# Minibinder design against an ASCH domain-containing protein

The target is an ASCH domain-containing protein from Bacteroidales.

Target sequence: MEKLVTIIDQLPLASRPYTAQDGTQKVFNSRGFILSDGIDEFYAEMTGDMAVAAGEYDTGVWHKVQGYMRQRSFQDKNGVTRYENQIFITKLI

Starting binder sequence: GRPSIFNLDFDPENITDEDAERIIAFLATMREVNGGKFDFDDLAFIAREPLGVKDEDLVKEYAKAAL

Here is the predicted structure of the unmutated complex.
Amino acid sequence: MEKLVTIIDQLPLASRPYTAQDGTQKVFNSRGFILSDGIDEFYAEMTGDMAVAAGEYDTGVWHKVQGYMRQRSFQDKNGVTRYENQIFITKLI
Amino acid sequence: GRPSIFNLDFDPENITDEDAERIIAFLATMREVNGGKFDFDDLAFIAREPLGVKDEDLVKEYAKAAL
Repeated sequence: MEKLVTIIDQLPLASRPYTAQDGTQKVFNSRGFILSDGIDEFYAEMTGDMAVAAGEYDTGVWHKVQGYMRQRSFQDKNGVTRYENQIFITKLI
Repeated sequence: GRPSIFNLDFDPENITDEDAERIIAFLATMREVNGGKFDFDDLAFIAREPLGVKDEDLVKEYAKAAL
């Protein structure tokens, strides 16, 4: 997906360190955003190197977001159909 | 709670086959949207900590399946 958005909130970078099997230290980085297209608000996240490289975006201007929307339905243990939606940011300019 | 892409709404004590599929698909998506850069250790960490899979054998199984 691709939309013009304003940034309602830019959450702090979350850095979670861990050790790989070979003893190498690694870090998992993620960053959440609340975005608006002028009609709706939605939540999206960056992960990996993009989340690290992301600065503080200007909340007073429009940006272009490119993302991947993962939408799935499933049945819970009671047979009720439920829905999950995730938006992953692939580019924010 | 706050919104999170990591909240898949499953019981860590009672992971169903459908829950396992959702977890594996999520890990595969994470790998894809990050340009294939996440390896087994990255995917295992994501399953273990932000997703909350507690059984280490399942963590390894899901990470391997998502590669």

All structures and binding outcomes here are computational predictions, and none has been measured.

Step 1. If histidine is introduced in place of the binder's Phe45, binding is predicted to weaken. Phe45, in helix 2, rests against the target's Arg16, Tyr18 and Phe28. The variant cannot be placed reliably, so its contacts are unknown, but a smaller, more polar ring probably suits this largely aromatic patch less well. The starting design remains the parent sequence.

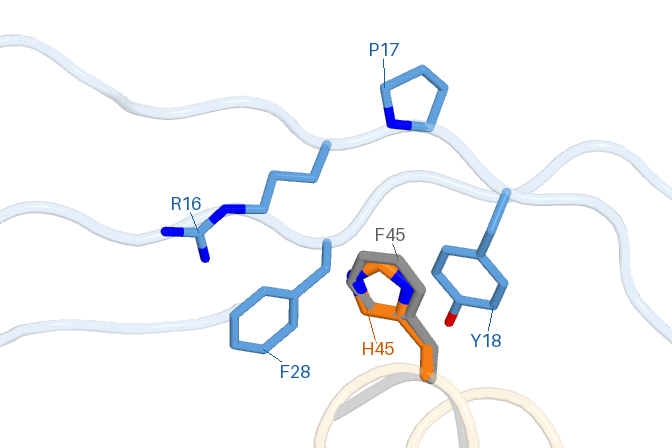
Histidine (orange) in place of Phe45 (gray), overlaid on the earlier pose, with target Arg16, Pro17, Tyr18 and Phe28 in blue. Here and below, any dashes link polar atoms that lie close in one sampled model; some don't hold up in repeat predictions, and the text doesn't count them.

Step 2. Arginine in place of Pro3 yields a looser binder in the prediction and is dropped. In the N-terminal loop, proline lies against target Tyr43, whereas arginine forms a salt bridge with target Glu84. The new charge pair apparently does not repay the loss of proline's packing or rigidity.

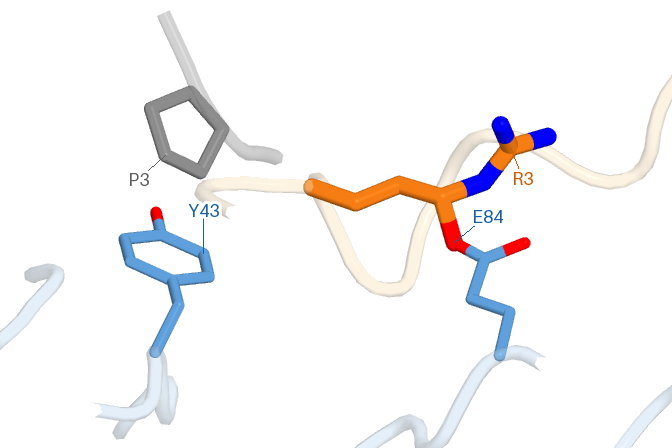
Arginine in place of Pro3, with target Tyr43 and Glu84.

Step 3. Within the binder, tyrosine in place of Ser4 together with histidine in place of Ile5 decreases predicted affinity. In the parent loop, Ser4 only grazes the target, while Ile5 packs against target Glu45, Gln86 and Phe88 and makes a backbone hydrogen bond to Glu45. Losing that packing is a plausible cause, but the variant has no dependable pose and the two effects cannot be separated. Neither substitution is kept.

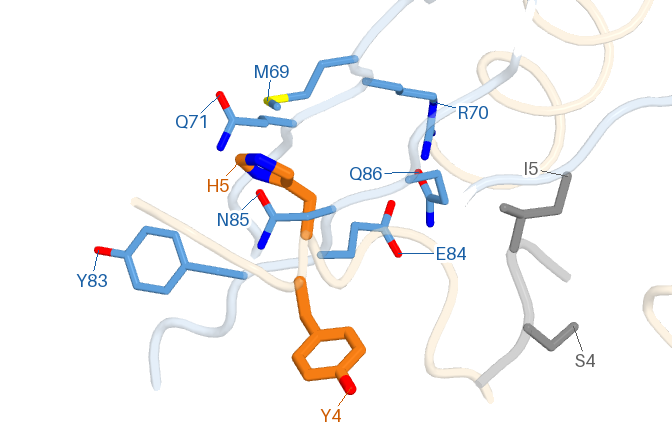
Tyrosine and histidine in place of Ser4 and Ile5, overlaid on the earlier pose, with target residues including Arg70, Glu84 and Gln86.

Step 4. For binding to the target, methionine in place of Pro50 is predicted to be beneficial. From helix 2, proline scarcely reaches target Arg16 and Phe28, while methionine settles against both. The longer, flexible side chain likely covers surface that proline leaves open. Met50 joins the parent sequence.

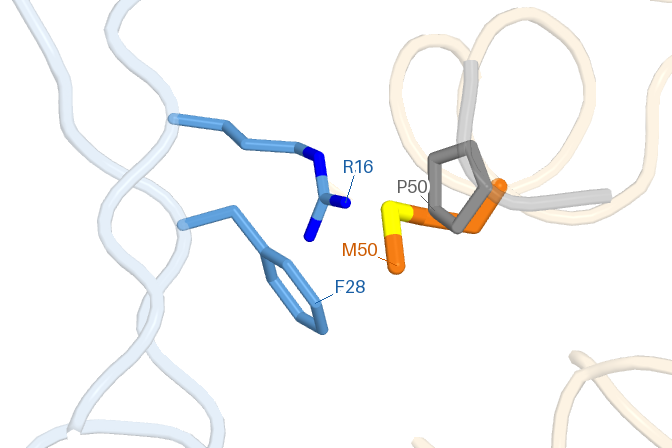
Methionine in place of Pro50, with target Arg16 and Phe28.

Step 5. If tyrosine is introduced in place of Phe45, binding is expected to weaken. The ring keeps target Tyr18 and Phe28 but loses Arg16. The binder also shifts, and its N-terminal loop gives up contacts with target Leu11, Tyr43 and Glu45. The added hydroxyl seems hard to accommodate, and Phe45 stays.

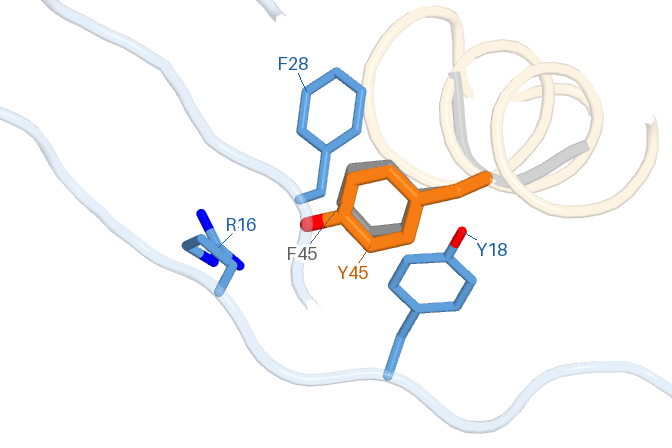
Tyrosine in place of Phe45, with the old binder overlaid on the new pose beside target Arg16, Tyr18 and Phe28.

Step 6. Phenylalanine in place of Met30, applied to this binder, yields looser modelled binding. Methionine reaches from helix 1 to target Phe28, Thr47 and Phe88, and phenylalanine retains only the latter two. A rigid ring may be a poor shape for the space between these target aromatics. The parent sequence is unchanged.

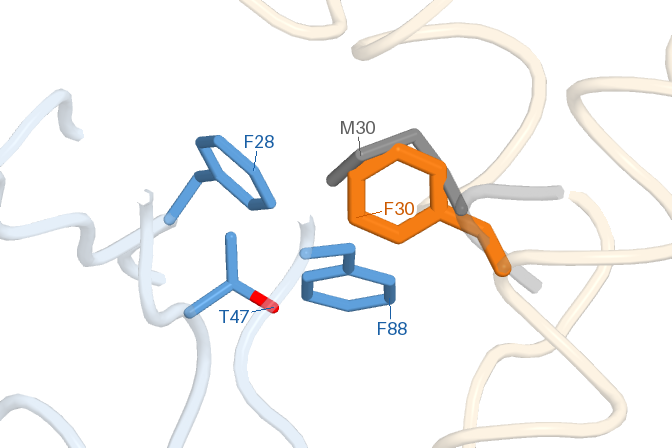
Phenylalanine in place of Met30, with target Phe28, Thr47 and Phe88.

Step 7. Threonine in place of Phe6, combined with asparagine in place of Arg22, greatly decreases the binder's computed affinity. Loop position 6 leaves target Phe28 and hydrogen-bonds to the backbone of target Met69, as the pose shifts and contacts with target Leu11, Tyr43 and Glu45 disappear. Position 22, in helix 1, has no consistent contact in either model here. The displaced loop may explain the loss, but neither substitution is isolated, and both are dropped.

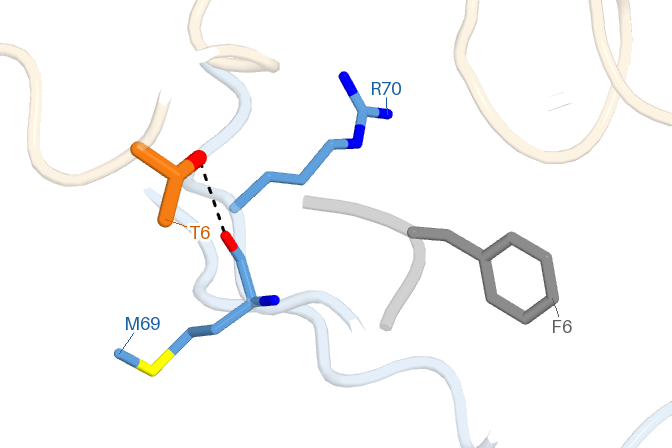
Threonine in place of Phe6, with the old binder overlaid on the new pose beside target Met69 and Arg70.

Step 8. For target binding, leucine in place of Met30 is computed to be beneficial. Leucine touches the same target residues, Phe28, Thr47 and Phe88, while binder Val33 loses target Tyr68, so the contacts alone do not explain the gain. A branched aliphatic side chain may fit the site with less freedom of movement to give up. Leu30 is carried forward.

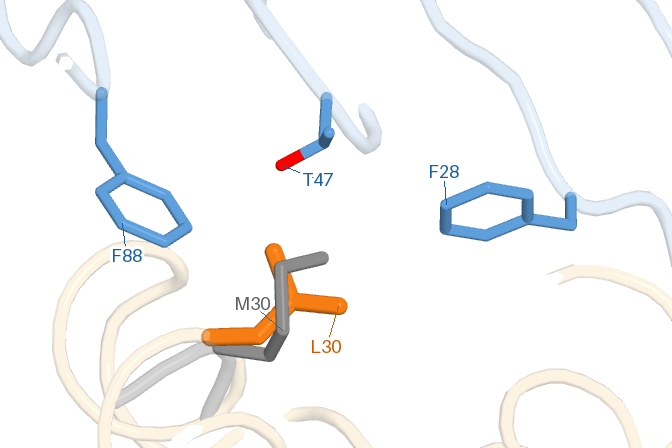
Leucine in place of Met30, with target Phe28, Thr47 and Phe88.

Step 9. If serine is introduced in place of Ala25 and lysine in place of Ala44, binding is predicted to improve. In helix 1, Ala25 only brushes target Arg70 and Arg72, whereas serine hydrogen-bonds to both. In helix 2, Ala44 has no regular partner and lysine just reaches target Gln21. The hydrogen bonds offer an explanation, although neither substitution is tested alone. Both enter the parent sequence.

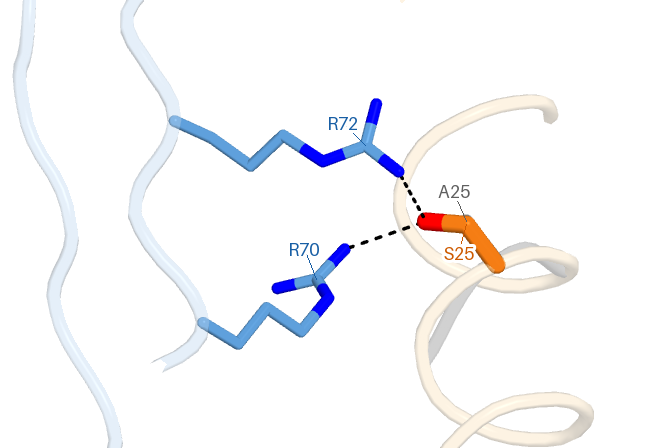
Serine in place of Ala25, with target Arg70 and Arg72.

Step 10. Tyrosine in place of Phe45, applied to the updated parent sequence, yields a far looser binder in the prediction. Again the ring holds target Tyr18 and Phe28 and loses Arg16. Some packing appears elsewhere, but binder Arg22 loses its backbone hydrogen bond to target Arg70. With step 1 and step 5, this suggests that the patch prefers a wholly nonpolar ring. Phe45 is retained.

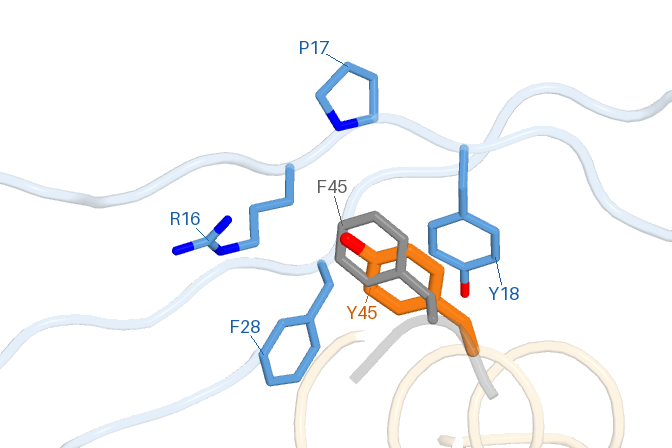
Tyrosine in place of Phe45, with target Arg16, Pro17, Tyr18 and Phe28.

Step 11. Within the binder, phenylalanine in place of Asn14 sharply decreases predicted affinity and is not kept. Neither residue makes lasting contact with the target from this loop position. However, binder Asp9 loses its salt bridge to target Arg82, and binder Glu18 loses target Phe74 and Gln75. The effect looks indirect, perhaps through the shape of the loop leading into helix 1.

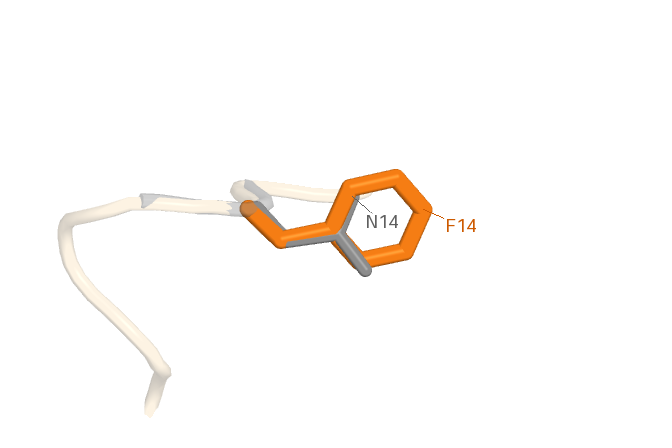
Phenylalanine in place of Asn14, with the old binder overlaid on the new pose and no target residue near enough to draw.

Step 12. For binding to the target, aspartate in place of Glu18 is predicted to be about neutral. Glutamate, in helix 1, lies against target Phe74 and hydrogen-bonds to the backbone of target Gln75. The shorter aspartate only skims target Ser73 and Phe74, so those interactions seem dispensable when the negative charge is preserved. The parent sequence keeps Glu18.

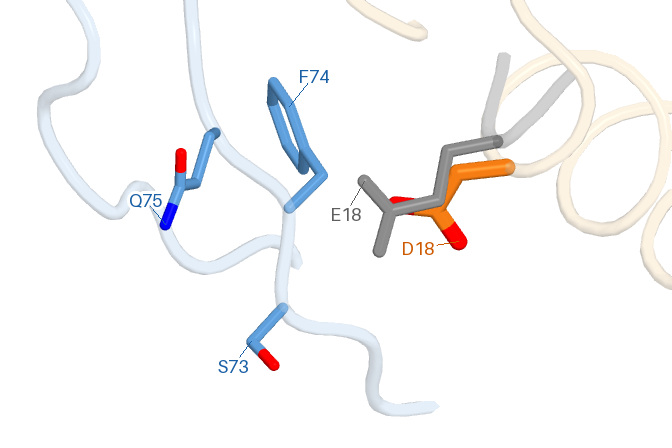
Aspartate in place of Glu18, with target Ser73, Phe74 and Gln75.

Step 13. If glutamine is introduced in place of Arg22, binding is expected to weaken greatly. In this parent sequence, arginine packs against target Phe74, pairs with target Glu84 and makes a backbone hydrogen bond to target Arg70. Glutamine keeps only the backbone bond, and binder Asp9 and Glu18 lose their contacts too. Arginine's length and charge probably help secure this whole region, and it stays.

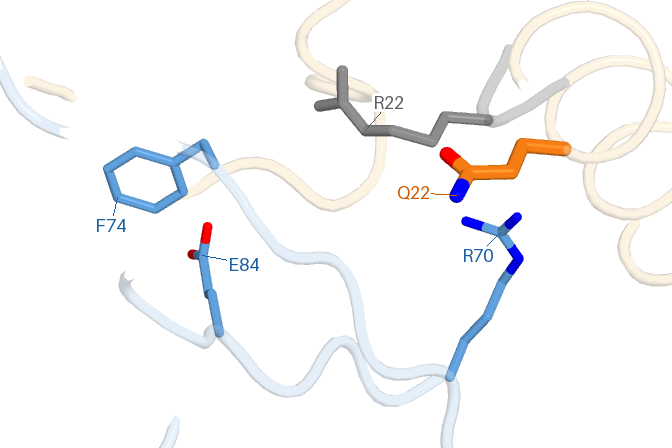
Glutamine in place of Arg22, with target Arg70, Phe74 and Glu84.

Step 14. Leucine in place of Glu18 yields much looser modelled binding and is discarded. Leucine still meets target Phe74 but lacks the hydrogen bond to target Gln75, and binder Phe26 loses target Gln86. Since aspartate gives up the same hydrogen bond at no evident cost, the missing carboxylate is the likelier cause.

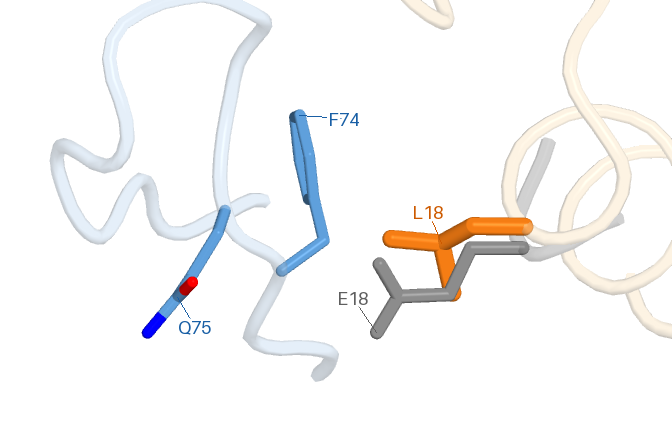
Leucine in place of Glu18, with target Phe74 and Gln75.

Step 15. Within the binder, glutamine in place of Ile5 strongly decreases computed affinity. Glutamine stays against target Gln86 and Phe88 and adds hydrogen bonds to the backbone of target Tyr43 and Ile87, but both interactions with target Glu45 vanish. Binder Pro3, Asp9 and Glu18 also lose contacts. New polar bonds appear a poor exchange for isoleucine's hydrophobic fit, and Ile5 remains.

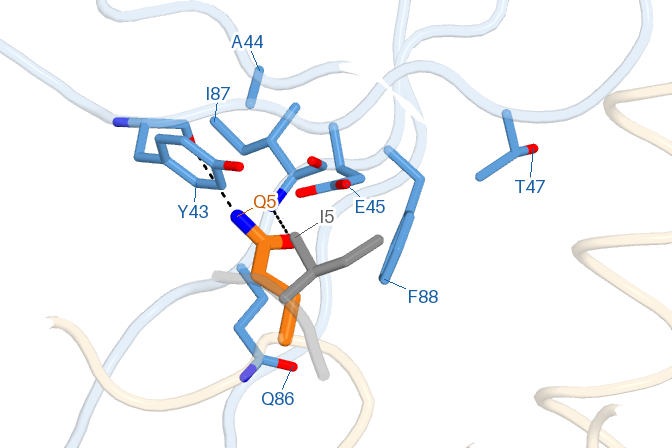
Glutamine in place of Ile5, with target residues including Tyr43, Glu45, Gln86, Ile87 and Phe88.

Step 16. For target binding, phenylalanine in place of Arg22 together with asparagine in place of Phe26 is predicted to be detrimental. Phe22 lies against target Arg70, Arg72 and Gln86 but gives up target Phe74 and the Glu84 salt bridge. A turn further along helix 1, Phe26 covers target Arg70, Gln86 and Phe88, whereas asparagine reaches only Phe88. Either loss could contribute, and neither substitution is adopted.

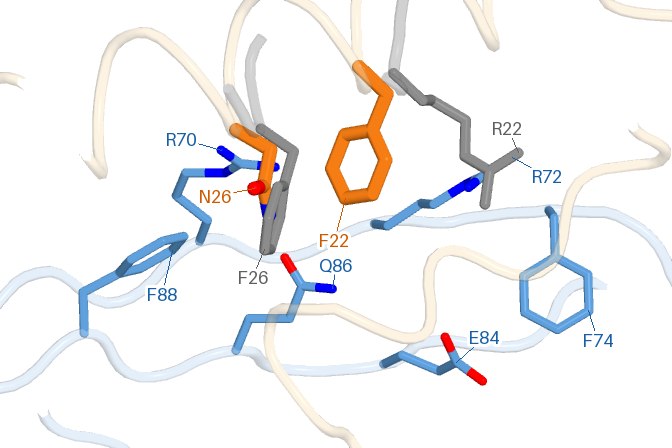
Phenylalanine and asparagine in place of Arg22 and Phe26, with target Arg70, Arg72, Phe74, Glu84, Gln86 and Phe88.

Step 17. If lysine is introduced in place of Met50, binding is expected to stay about the same. Lysine preserves the packing against target Phe28, though it brings a positive charge near target Arg16. A long side chain that reaches the aromatic ring seems to be what matters most here. The parent sequence keeps Met50.

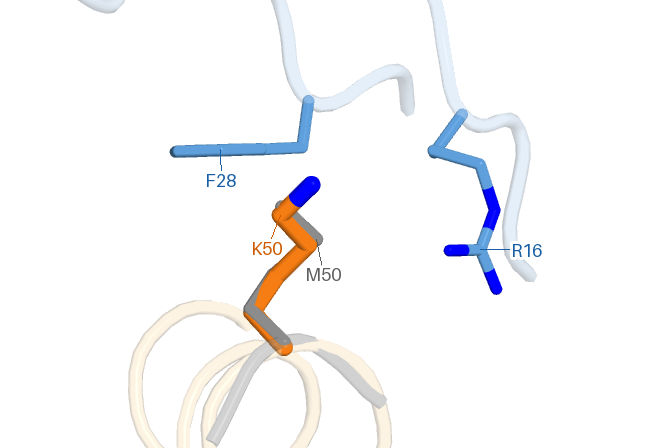
Lysine in place of Met50, with target Arg16 and Phe28.

Step 18. Histidine in place of Glu18, applied to this binder, yields far looser predicted binding and is not kept. Histidine finds no stable partner, binder Asp9 loses target Arg82, and binder Arg22 loses target Arg70 and Phe74. New contacts near the binder's N-terminus evidently do not compensate. As with leucine, the result points to a need for an acidic residue.

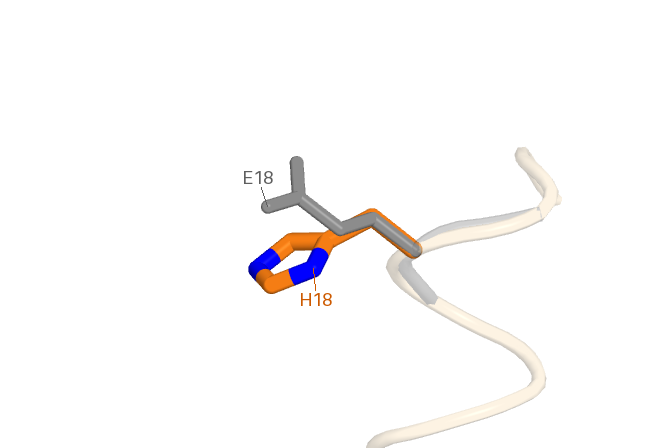
Histidine in place of Glu18, with the old binder overlaid on the new pose and no target residue near enough to draw.

The best design overall comes from step 9 and is predicted to bind far better than the start, with a confidently modelled interface. It carries serine in place of Ala25, leucine in place of Met30, lysine in place of Ala44 and methionine in place of Pro50.

Final binder sequence: GRPSIFNLDFDPENITDEDAERIISFLATLREVNGGKFDFDDLKFIAREMLGVKDEDLVKEYAKAAL

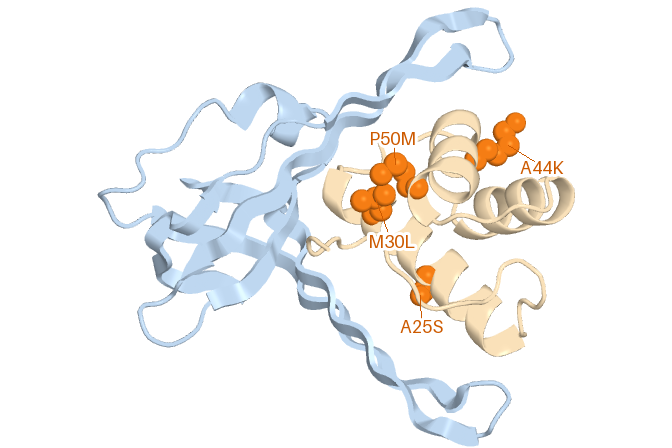
The final complex, with the target in pale blue, the binder in pale orange and side chains that differ from the start as orange spheres.

The predictions favor a binder that covers the target's strands around Phe28 and Phe88 with well-fitted nonpolar side chains. Binder Ile5, Phe6, Phe26, Leu30, Phe45 and Ile46 supply much of this packing. At position 30, leucine is preferred to methionine, and methionine to phenylalanine. Position 45 favors phenylalanine against target Arg16, Tyr18 and Phe28, and position 50 favors a long side chain, either methionine or lysine.

Around this core, the predictions favor an acidic residue at binder position 18 and arginine at 22, facing target Glu84. Serine at 25, beside target Arg70 and Arg72, is supported only in combination with Lys44. Binder Asp9, Glu21, Lys37, Asp39 and Asp42 form further modelled salt bridges, though no step varies them.

The predictions argue against more polar side chains at binder positions 5 and 45, removing the charge at 18 or 22, and placing arginine at 3 or phenylalanine at 14. A new hydrogen bond or salt bridge need not help when existing packing is lost, and even a loop residue away from the target can matter greatly.